User: How can a small helical binder grip a surface where exposed aromatic rings lie among charged side chains? The target is an SMI1/KNR4 family protein from Actinomycetes, and the binder has 76 residues.

Target sequence: MSVPAPESPSFEHVDFEALDSFRFPDGGGYPQSYREFVRSCGWARTLGLWLIYPPVQPGFADGRARAANLTEHFHTVFRDGEEEEFDWMIEPDGSWDLAERLEVFGWSENGDLLLWDVASRNADEEFPVWESRGMNTLHLLGSSLDEALLKLRERSEAQVIEPLRPARL

Starting binder: NEFREFDKNQKAQIGTNELIIKALKRAKKENLDEEDFLKFFDELWDLYEESEDFKGVSKEKAKKKALYYYEKVKKR

Here is the predicted structure of the unmutated complex.
Amino acid sequence: MSVPAPESPSFEHVDFEALDSFRFPDGGGYPQSYREFVRSCGWARTLGLWLIYPPVQPGFADGRARAANLTEHFHTVFRDGEEEEFDWMIEPDGSWDLAERLEVFGWSENGDLLLWDVASRNADEEFPVWESRGMNTLHLLGSSLDEALLKLRERSEAQVIEPLRPARL
Amino acid sequence: NEFREFDKNQKAQIGTNELIIKALKRAKKENLDEEDFLKFFDELWDLYEESEDFKGVSKEKAKKKALYYYEKVKKR
């Protein structure tokens, strides 16, 4: 990983079997840079603000299930925005069609979202990574989570990935 | 634990963004002027403020953000 992982990561309830076995409708698994992030970082405060949701063991709703709930919120808000023609919500890089296929995998304490374009898996087995700032813009960050984290770090005061201790969820 | 605190902050920010979009939708549909828009946003905010998930979210910052996007709605 280009942004260094924490020395002592937190893996509470992380489901490493699901990390390897899960498949999207396109037949592919989780992107390689995301799998590397989960294995190296687990539950982490990333660049001071971000939480990237790992898969979690059955019986725990946090993690990928939480990200799925955020995805439904995101789609509901963007459908309303499309109906009302609030075009700023997809600017500068996005489109309403793109918004319908974006899936949340991370979130900041400021209410910004990290999302995958799950219909655009590339040759490196990665999804393009998008940011929605407060559900009011769509920005392409890069072709992988690793690339996206480097770009986010350029504008961030915090430069590191830290374990969540005590857990902040 | 710390996971629950992070989750509360996230829920509060998501809820705030949803309230802003709901207010903007109402302002467009009913052609609200600025005064009526902000009054409606205050009413929506007060309805959801009782939620423990709204602690730590600035109503003043949320209203400033809502007004910013209201101006975009009215320019159309």
């Amino acid at each position: 990983m280009s942004v260094p992982a924490p020395e002592s990561p937190s893996f509470e309830h992380v489901d490493f079997e699901a990390l390897d076995s899960f498949r999207f409708p396109d037949g592919g698994g989780y992107p390689q840079s995301y799998r590397e992030f989960v294995r190296s970082c687990g539950w982490a405060r990333t660049l001071g603000l971000w939480l990237i949701y790992p898969p979690v063991q059955p019986g725990f709703a946090d993690g990928r299930a939480r990200a799925a709930n955020l995805t439904e919120h995101f789609h509901t808000v963007f459908r309303d925005g499309e109906e009302e023609e609030f075009d700023w919500m997809i600017e500068p890089d996005g489109s309403w069609d793109l918004a319908e296929r974006l899936e949340v995998f991370g979130w900041s304490e400021n209410g910004d979202l990290l999302l995958w374009d799950v219909a655009s898996r590339n040759a490196d087995e990665e999804f393009p990574v998008w940011e929605s700032r407060g559900m009011n813009t769509l920005h392409l960050l890069g072709s992988s989570l690793d690339e996206a984290l480097l770009k986010l770090r350029e504008r961030s005061e915090a430069q590191v990935i830290e374990p969540l201790r005590p857990a902040r969820l | 634990n710390e996971f629950r605190e992070f989750d509360k902050n996230q829920k509060a920010q998501i809820g705030t963004n949803e309230l802003i979009i709901k207010a903007l939708k109402r302002a467009k549909k009913e052609n609200l002027d600025e005064e009526d828009f902000l009054k409606f946003f205050d009413e929506l905010w007060d309805l959801y403020e009782e939620s423990e998930d709204f602690k730590g979210v600035s109503k003043e910052k949320a209203k400033k953000k809502a007004l910013y996007y209201y101006e975009k709605v009215k320019k159309r």

Expert: It must cover the rings while leaving nearby polar groups with partners or water. Here the binder lays helix 1 along the site, from the target's Trp43 past Trp107 and His73 to Glu84, while helix 3 meets the target's Phe86 and Trp88. All structures and binding effects discussed here are computed, not measured.

User: Is binding impaired by Gln10→Glu/Lys29→His/Lys55→Leu in the binder?

Expert: Not at all; it's predicted to be enhanced, making this candidate the running best. Glu10 keeps glutamine's hydrogen bond to target Tyr53 and contact with Trp107, adding a salt bridge to Arg66 and contact with Leu70. Also on helix 1, His29 hydrogen-bonds to target Glu84, where lysine had no lasting partner. Loop position 55 stays off the interface. The new polar pairings plausibly help, but their contributions can't be separated.

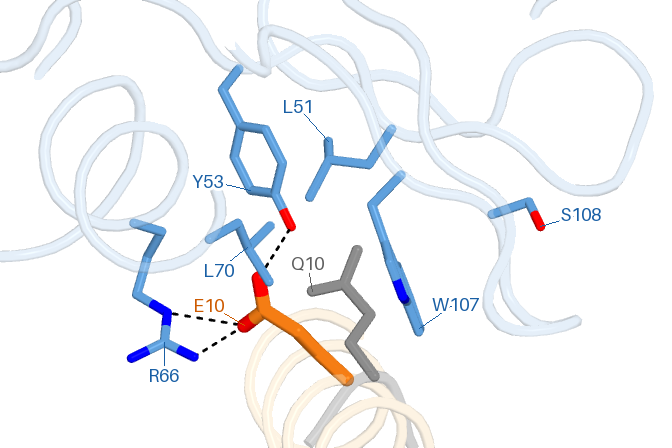
Gln10→Glu near target Tyr53, Arg66 and Trp107, with the old side chain gray, the new one orange and target residues blue. The close-ups each come from a single predicted structure, whose polar contacts are dashed; a bond that most other predictions lack is treated as absent in the text.

User: Would adding Asn9→Phe/Lys72→Met make a stronger or a weaker candidate?

Expert: Weaker, the predictions suggest. Phe9 rests against target Trp107 and Met72 against Trp88, just as their predecessors do. Meanwhile, binder Gln13 loses a hydrogen bond to the target's Glu109 backbone, and binder Leu24 leaves Trp88. The greasier side chains find no new partners to offset this.

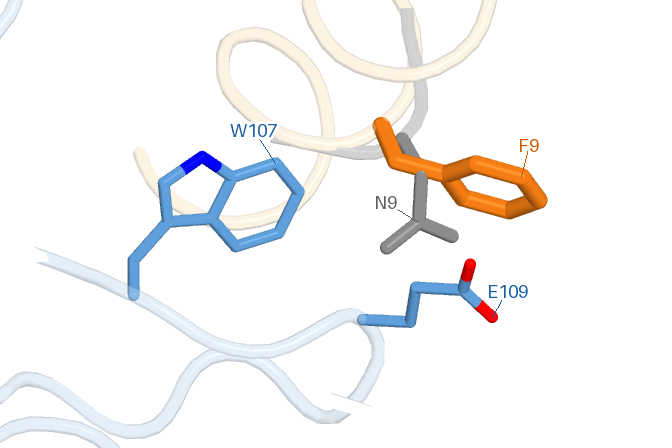
Asn9→Phe beside target Trp107 and Glu109.

User: Would you expect Asp7→Glu/Tyr69→Leu to help the binder engage the target?

Expert: Yes, it should help, and both substitutions join the running best. Glu7 only grazes target Arg66, with which aspartate formed a salt bridge. On helix 3, Leu69 keeps tyrosine's contact with target Trp88 but gives up Asn136. Elsewhere, binder Asn9 gains hydrogen bonds to target Trp107 and the Glu109 backbone, and binder Lys65 gains one to the Gly134 backbone. The benefit may come from this resettling.

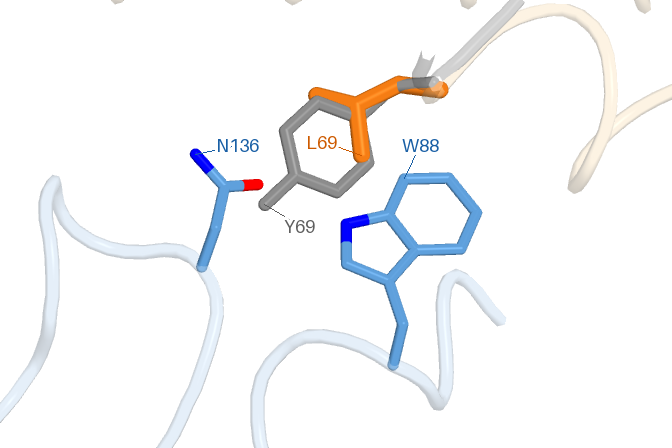
Tyr69→Leu beside target Trp88 and Asn136.

User: Does Gln13→Met/Lys72→Arg impair binding?

Expert: Yes, severely, according to the prediction. Met13 touches target Trp107 and Gly111 as glutamine does, and Arg72 stays on Trp88 while adding a salt bridge to target Glu91. However, binder Asn9 loses its hydrogen bonds to Trp107 and Glu109. Replacing the amide at 13 may unsettle that polar cluster, though either substitution could be responsible.

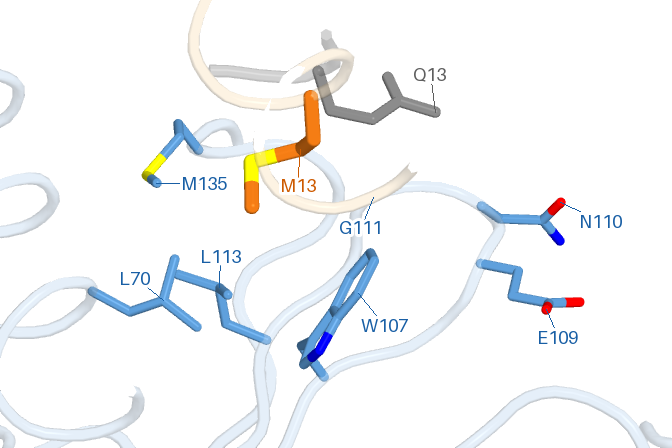
Gln13→Met among target Trp107, Glu109 and Gly111.

User: Is Ile14→Phe/Lys28→Arg/Leu69→Trp a stronger or a weaker candidate?

Expert: Neither; it's predicted to be equivalent, so the running best stands. Phe14 keeps isoleucine's contact with target Leu70, leaves His73, and reaches Trp107, Gly111, Leu113 and Met135. Arg28 trades lysine's bonds to target Glu84 for the Glu85 backbone and contact with Phe86 and Trp88. Trp69 moves from Trp88 toward target Arg133, Asn136 and Thr137. Gains and losses may cancel.

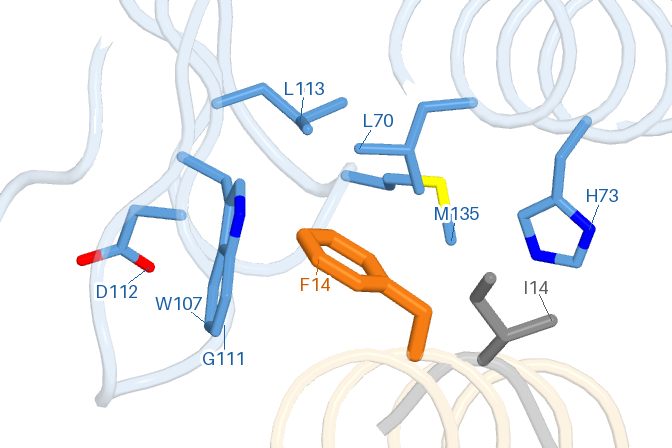
Ile14→Phe among target Leu70, His73, Trp107 and Met135.

User: Would you expect Glu18→Asp to help?

Expert: Yes, it should strengthen engagement, and it is carried forward. In the running best, Glu18 merely leans on target His73, whereas Asp18 hydrogen-bonds to it. The shorter side chain probably places the same charge better, with less flexibility to lose. Binder Glu10 also gains contact with target Leu70, and binder Lys25 with Asp80.

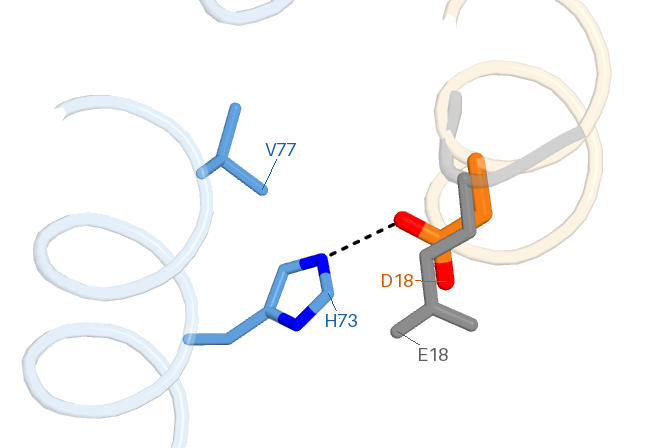
Glu18→Asp beside target His73 and Val77.

User: Is binding impaired by Ile21→Trp?

Expert: No, it's predicted to be preserved, and the running best is unchanged. Isoleucine scarcely reaches target Asp80, while tryptophan spreads over Val77, Phe86 and Met89. Earlier in helix 1, though, binder Glu7 loses the salt bridge it now makes with target Arg66, perhaps offsetting the extra hydrophobic contact.

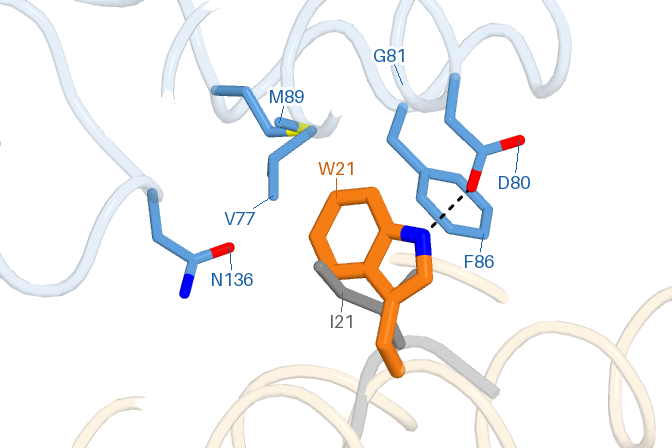
Ile21→Trp near target Val77, Phe86 and Met89.

User: Would Glu2→Phe be a stronger or a weaker candidate?

Expert: Neither; the two look equivalent in the model, and Glu2 stays. At the tip of helix 1, glutamate pairs with target Arg45 and touches Leu164, whereas phenylalanine only brushes Leu169. That peripheral salt bridge seems dispensable, perhaps because water competes for it.

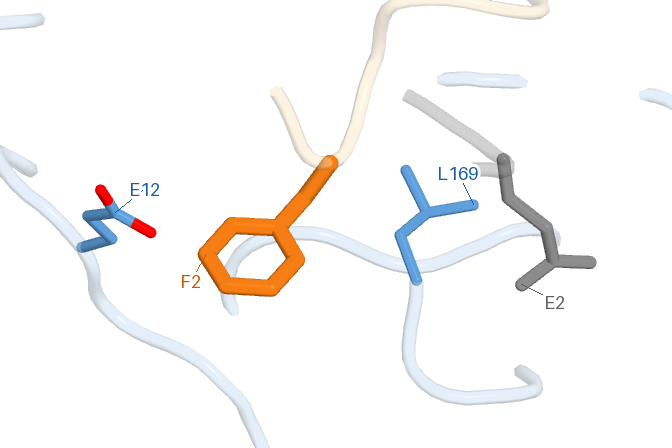
Glu2→Phe with target Glu12 and Leu169, the old binder overlaid on the new pose.

User: Would you expect Lys25→Trp to help engagement?

Expert: No, it should hinder it greatly. Lysine lies along target Asp80, Glu84 and Phe86, forming a salt bridge with Asp80. With tryptophan, the complex can't be modelled reliably, so its contacts are unknown. A bulky neutral ring presumably suits this acidic patch poorly.

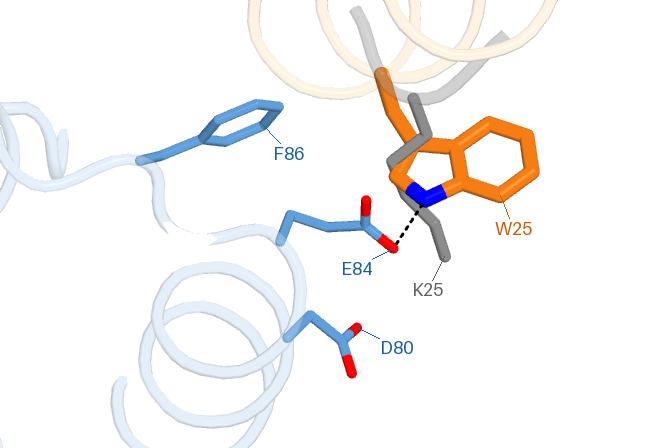
Lys25→Trp with target Asp80, Glu84 and Phe86.

User: Does Arg76→Asn impair binding?

Expert: No, predicted binding holds steady, and the running best stands. The binder's terminal arginine hydrogen-bonds to the backbone of target Glu85, which the shorter asparagine hardly reaches. A bond from a presumably mobile chain end appears to add little.

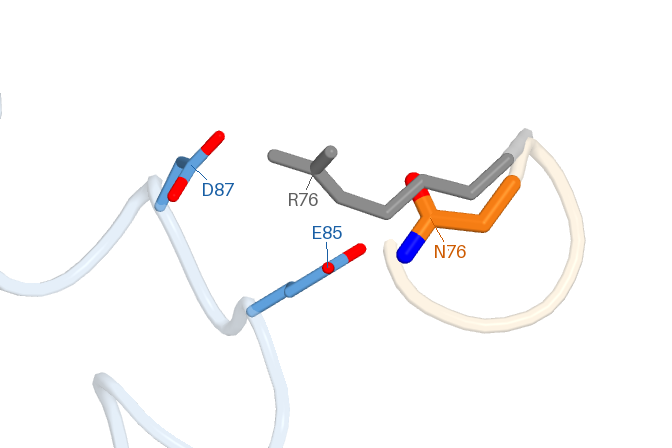
Arg76→Asn near target Glu85 and Asp87.

User: Stronger or weaker with Gln13→Leu/Asp18→Tyr?

Expert: Much weaker, by prediction. Leu13 retains contact with target Trp107 and Gly111 but can't make glutamine's hydrogen bond to the Glu109 backbone, and binder Asn9 loses its own bond there. Tyr18 rests on target His73 without aspartate's hydrogen bond. The blame can't be divided, but covering these residues seems a poor replacement for bonding to them.

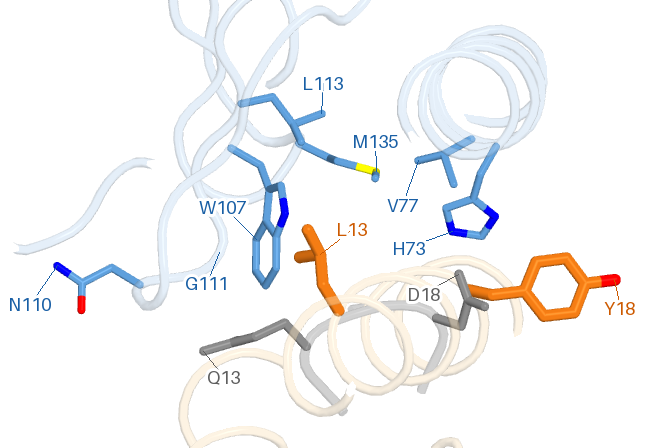
Gln13→Leu/Asp18→Tyr near target Trp107, Gly111 and His73.

User: Would you expect Glu7→Tyr to help?

Expert: No, predicted engagement is unaffected, and Glu7 remains. Glutamate pairs with target Arg66 but also sits near the negative Asp62. Tyrosine lies against both, so it probably sheds an attraction and a repulsion together.

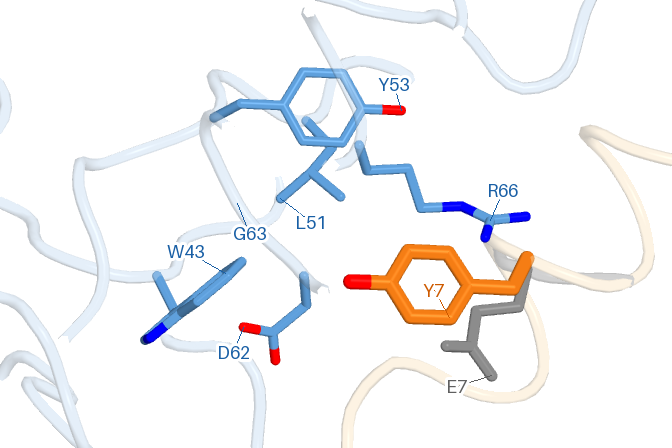
Glu7→Tyr beside target Asp62 and Arg66.

User: Is binding impaired by Ile14→His?

Expert: Yes, the predicted loss is large. Isoleucine nestles against target Leu70 and His73; histidine hydrogen-bonds to His73 but abandons Leu70. Since phenylalanine, which keeps Leu70, is tolerated alongside other substitutions, polarity is a likelier problem than size. The new bond may not repay the cost of stripping water from histidine.

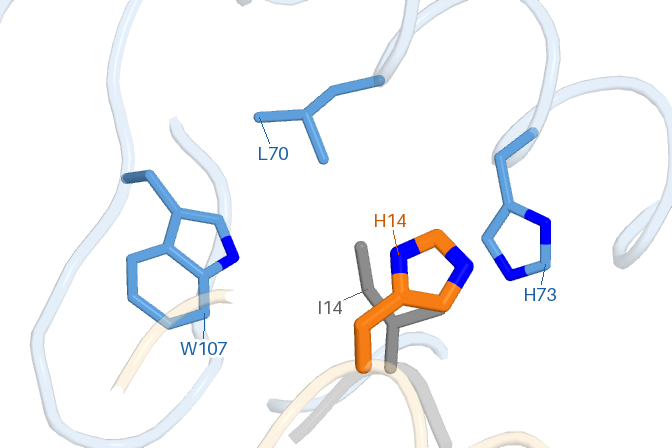
Ile14→His among target Leu70, His73 and Trp107.

User: Would Lys25→Leu make a stronger or a weaker candidate?

Expert: Far weaker, the model indicates. Leucine keeps lysine's contacts with target Glu84 and Phe86 but loses Asp80 and its salt bridge. Together with the tryptophan result, this suggests that the position needs a positive charge on a long, slender chain.

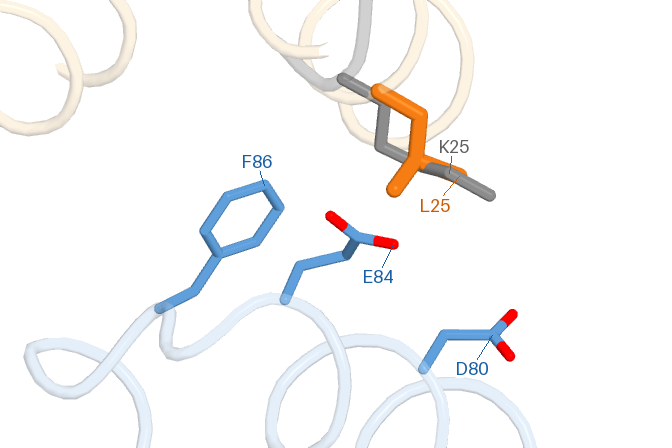
Lys25→Leu beside target Asp80, Glu84 and Phe86.

User: Would you expect Ile21→Gly/Leu24→Val/Leu69→His to help?

Expert: No, it should hinder engagement. Gly21 gives up isoleucine's marginal contact with target Asp80, and Val24 keeps Phe86 but no longer reaches Trp88. His69 swaps leucine's nonpolar contact with Trp88 for a hydrogen bond, and touches target Asn136. Thinner hydrophobic cover on Trp88 may be the cost, and glycine and valine also suit helices less well.

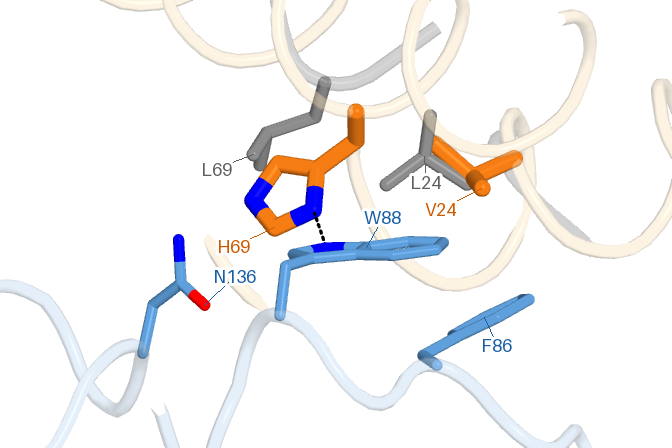
Leu69→His and Leu24→Val around target Phe86, Trp88 and Asn136.

User: Does Glu10→Ser impair binding?

Expert: No, it's predicted to be preserved, and the running best stands. Serine gives up glutamate's bonds to target Tyr53 and Arg66, but stays against Trp107 and hydrogen-bonds to the Ser108 backbone. Binder Glu7 takes over the bond to Tyr53, which may compensate.

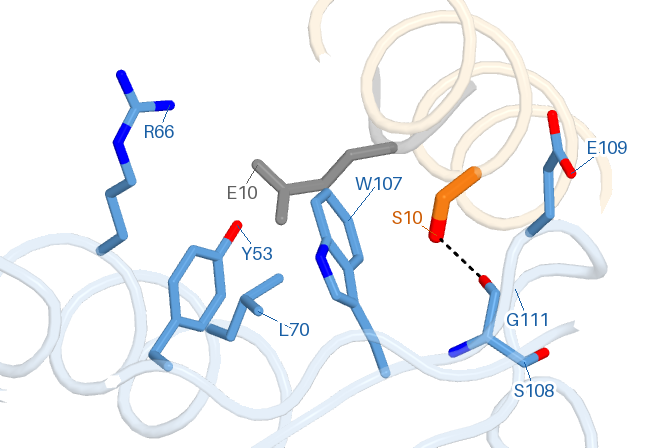
Glu10→Ser among target Tyr53, Arg66, Trp107 and Ser108.

User: Which design is best overall?

Expert: The one carrying Asp7→Glu/Gln10→Glu/Glu18→Asp/Lys29→His/Lys55→Leu/Tyr69→Leu. It is predicted to bind far better than the starting design, with a confidently modelled interface.

Final binder: NEFREFEKNEKAQIGTNDLIIKALKRAKHENLDEEDFLKFFDELWDLYEESEDFLGVSKEKAKKKALYLYEKVKKR

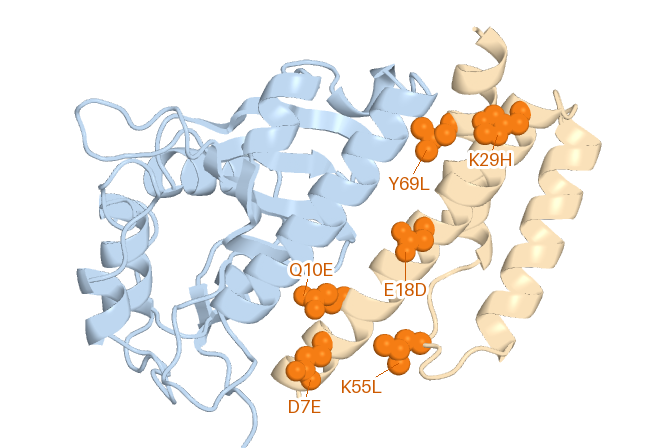
The final complex, with the target pale blue, the binder pale orange and side chains that differ from the start as orange spheres.

User: What does this target want from a binder?

Expert: The predictions favor a helix that alternates nonpolar cover with well-placed polar groups. Single substitutions give the clearest evidence: a hydrophobic residue at binder position 14 against target Leu70, aspartate at 18 for His73, and lysine at 25 for Asp80.

Combined substitutions suggest keeping the binder's Asn9 and Gln13 amides beside target Trp107 and the Glu109 backbone, and its Leu24 and Leu69 against Trp88. Binder Phe3 and Phe6, near target Trp43 and Leu51, and Val73, on Phe86 and Trp88, also supply nonpolar contact, though none is varied here. Binder positions 2, 7, 10, 21 and 76 each accept a quite different side chain without predicted gain or loss.

The predictions disfavor histidine at 14, neutral hydrophobic residues at 25 and, less certainly, greasy replacements for the amides at 9 and 13. Extra contact alone isn't enough: each side chain should match the chemistry of the patch it faces.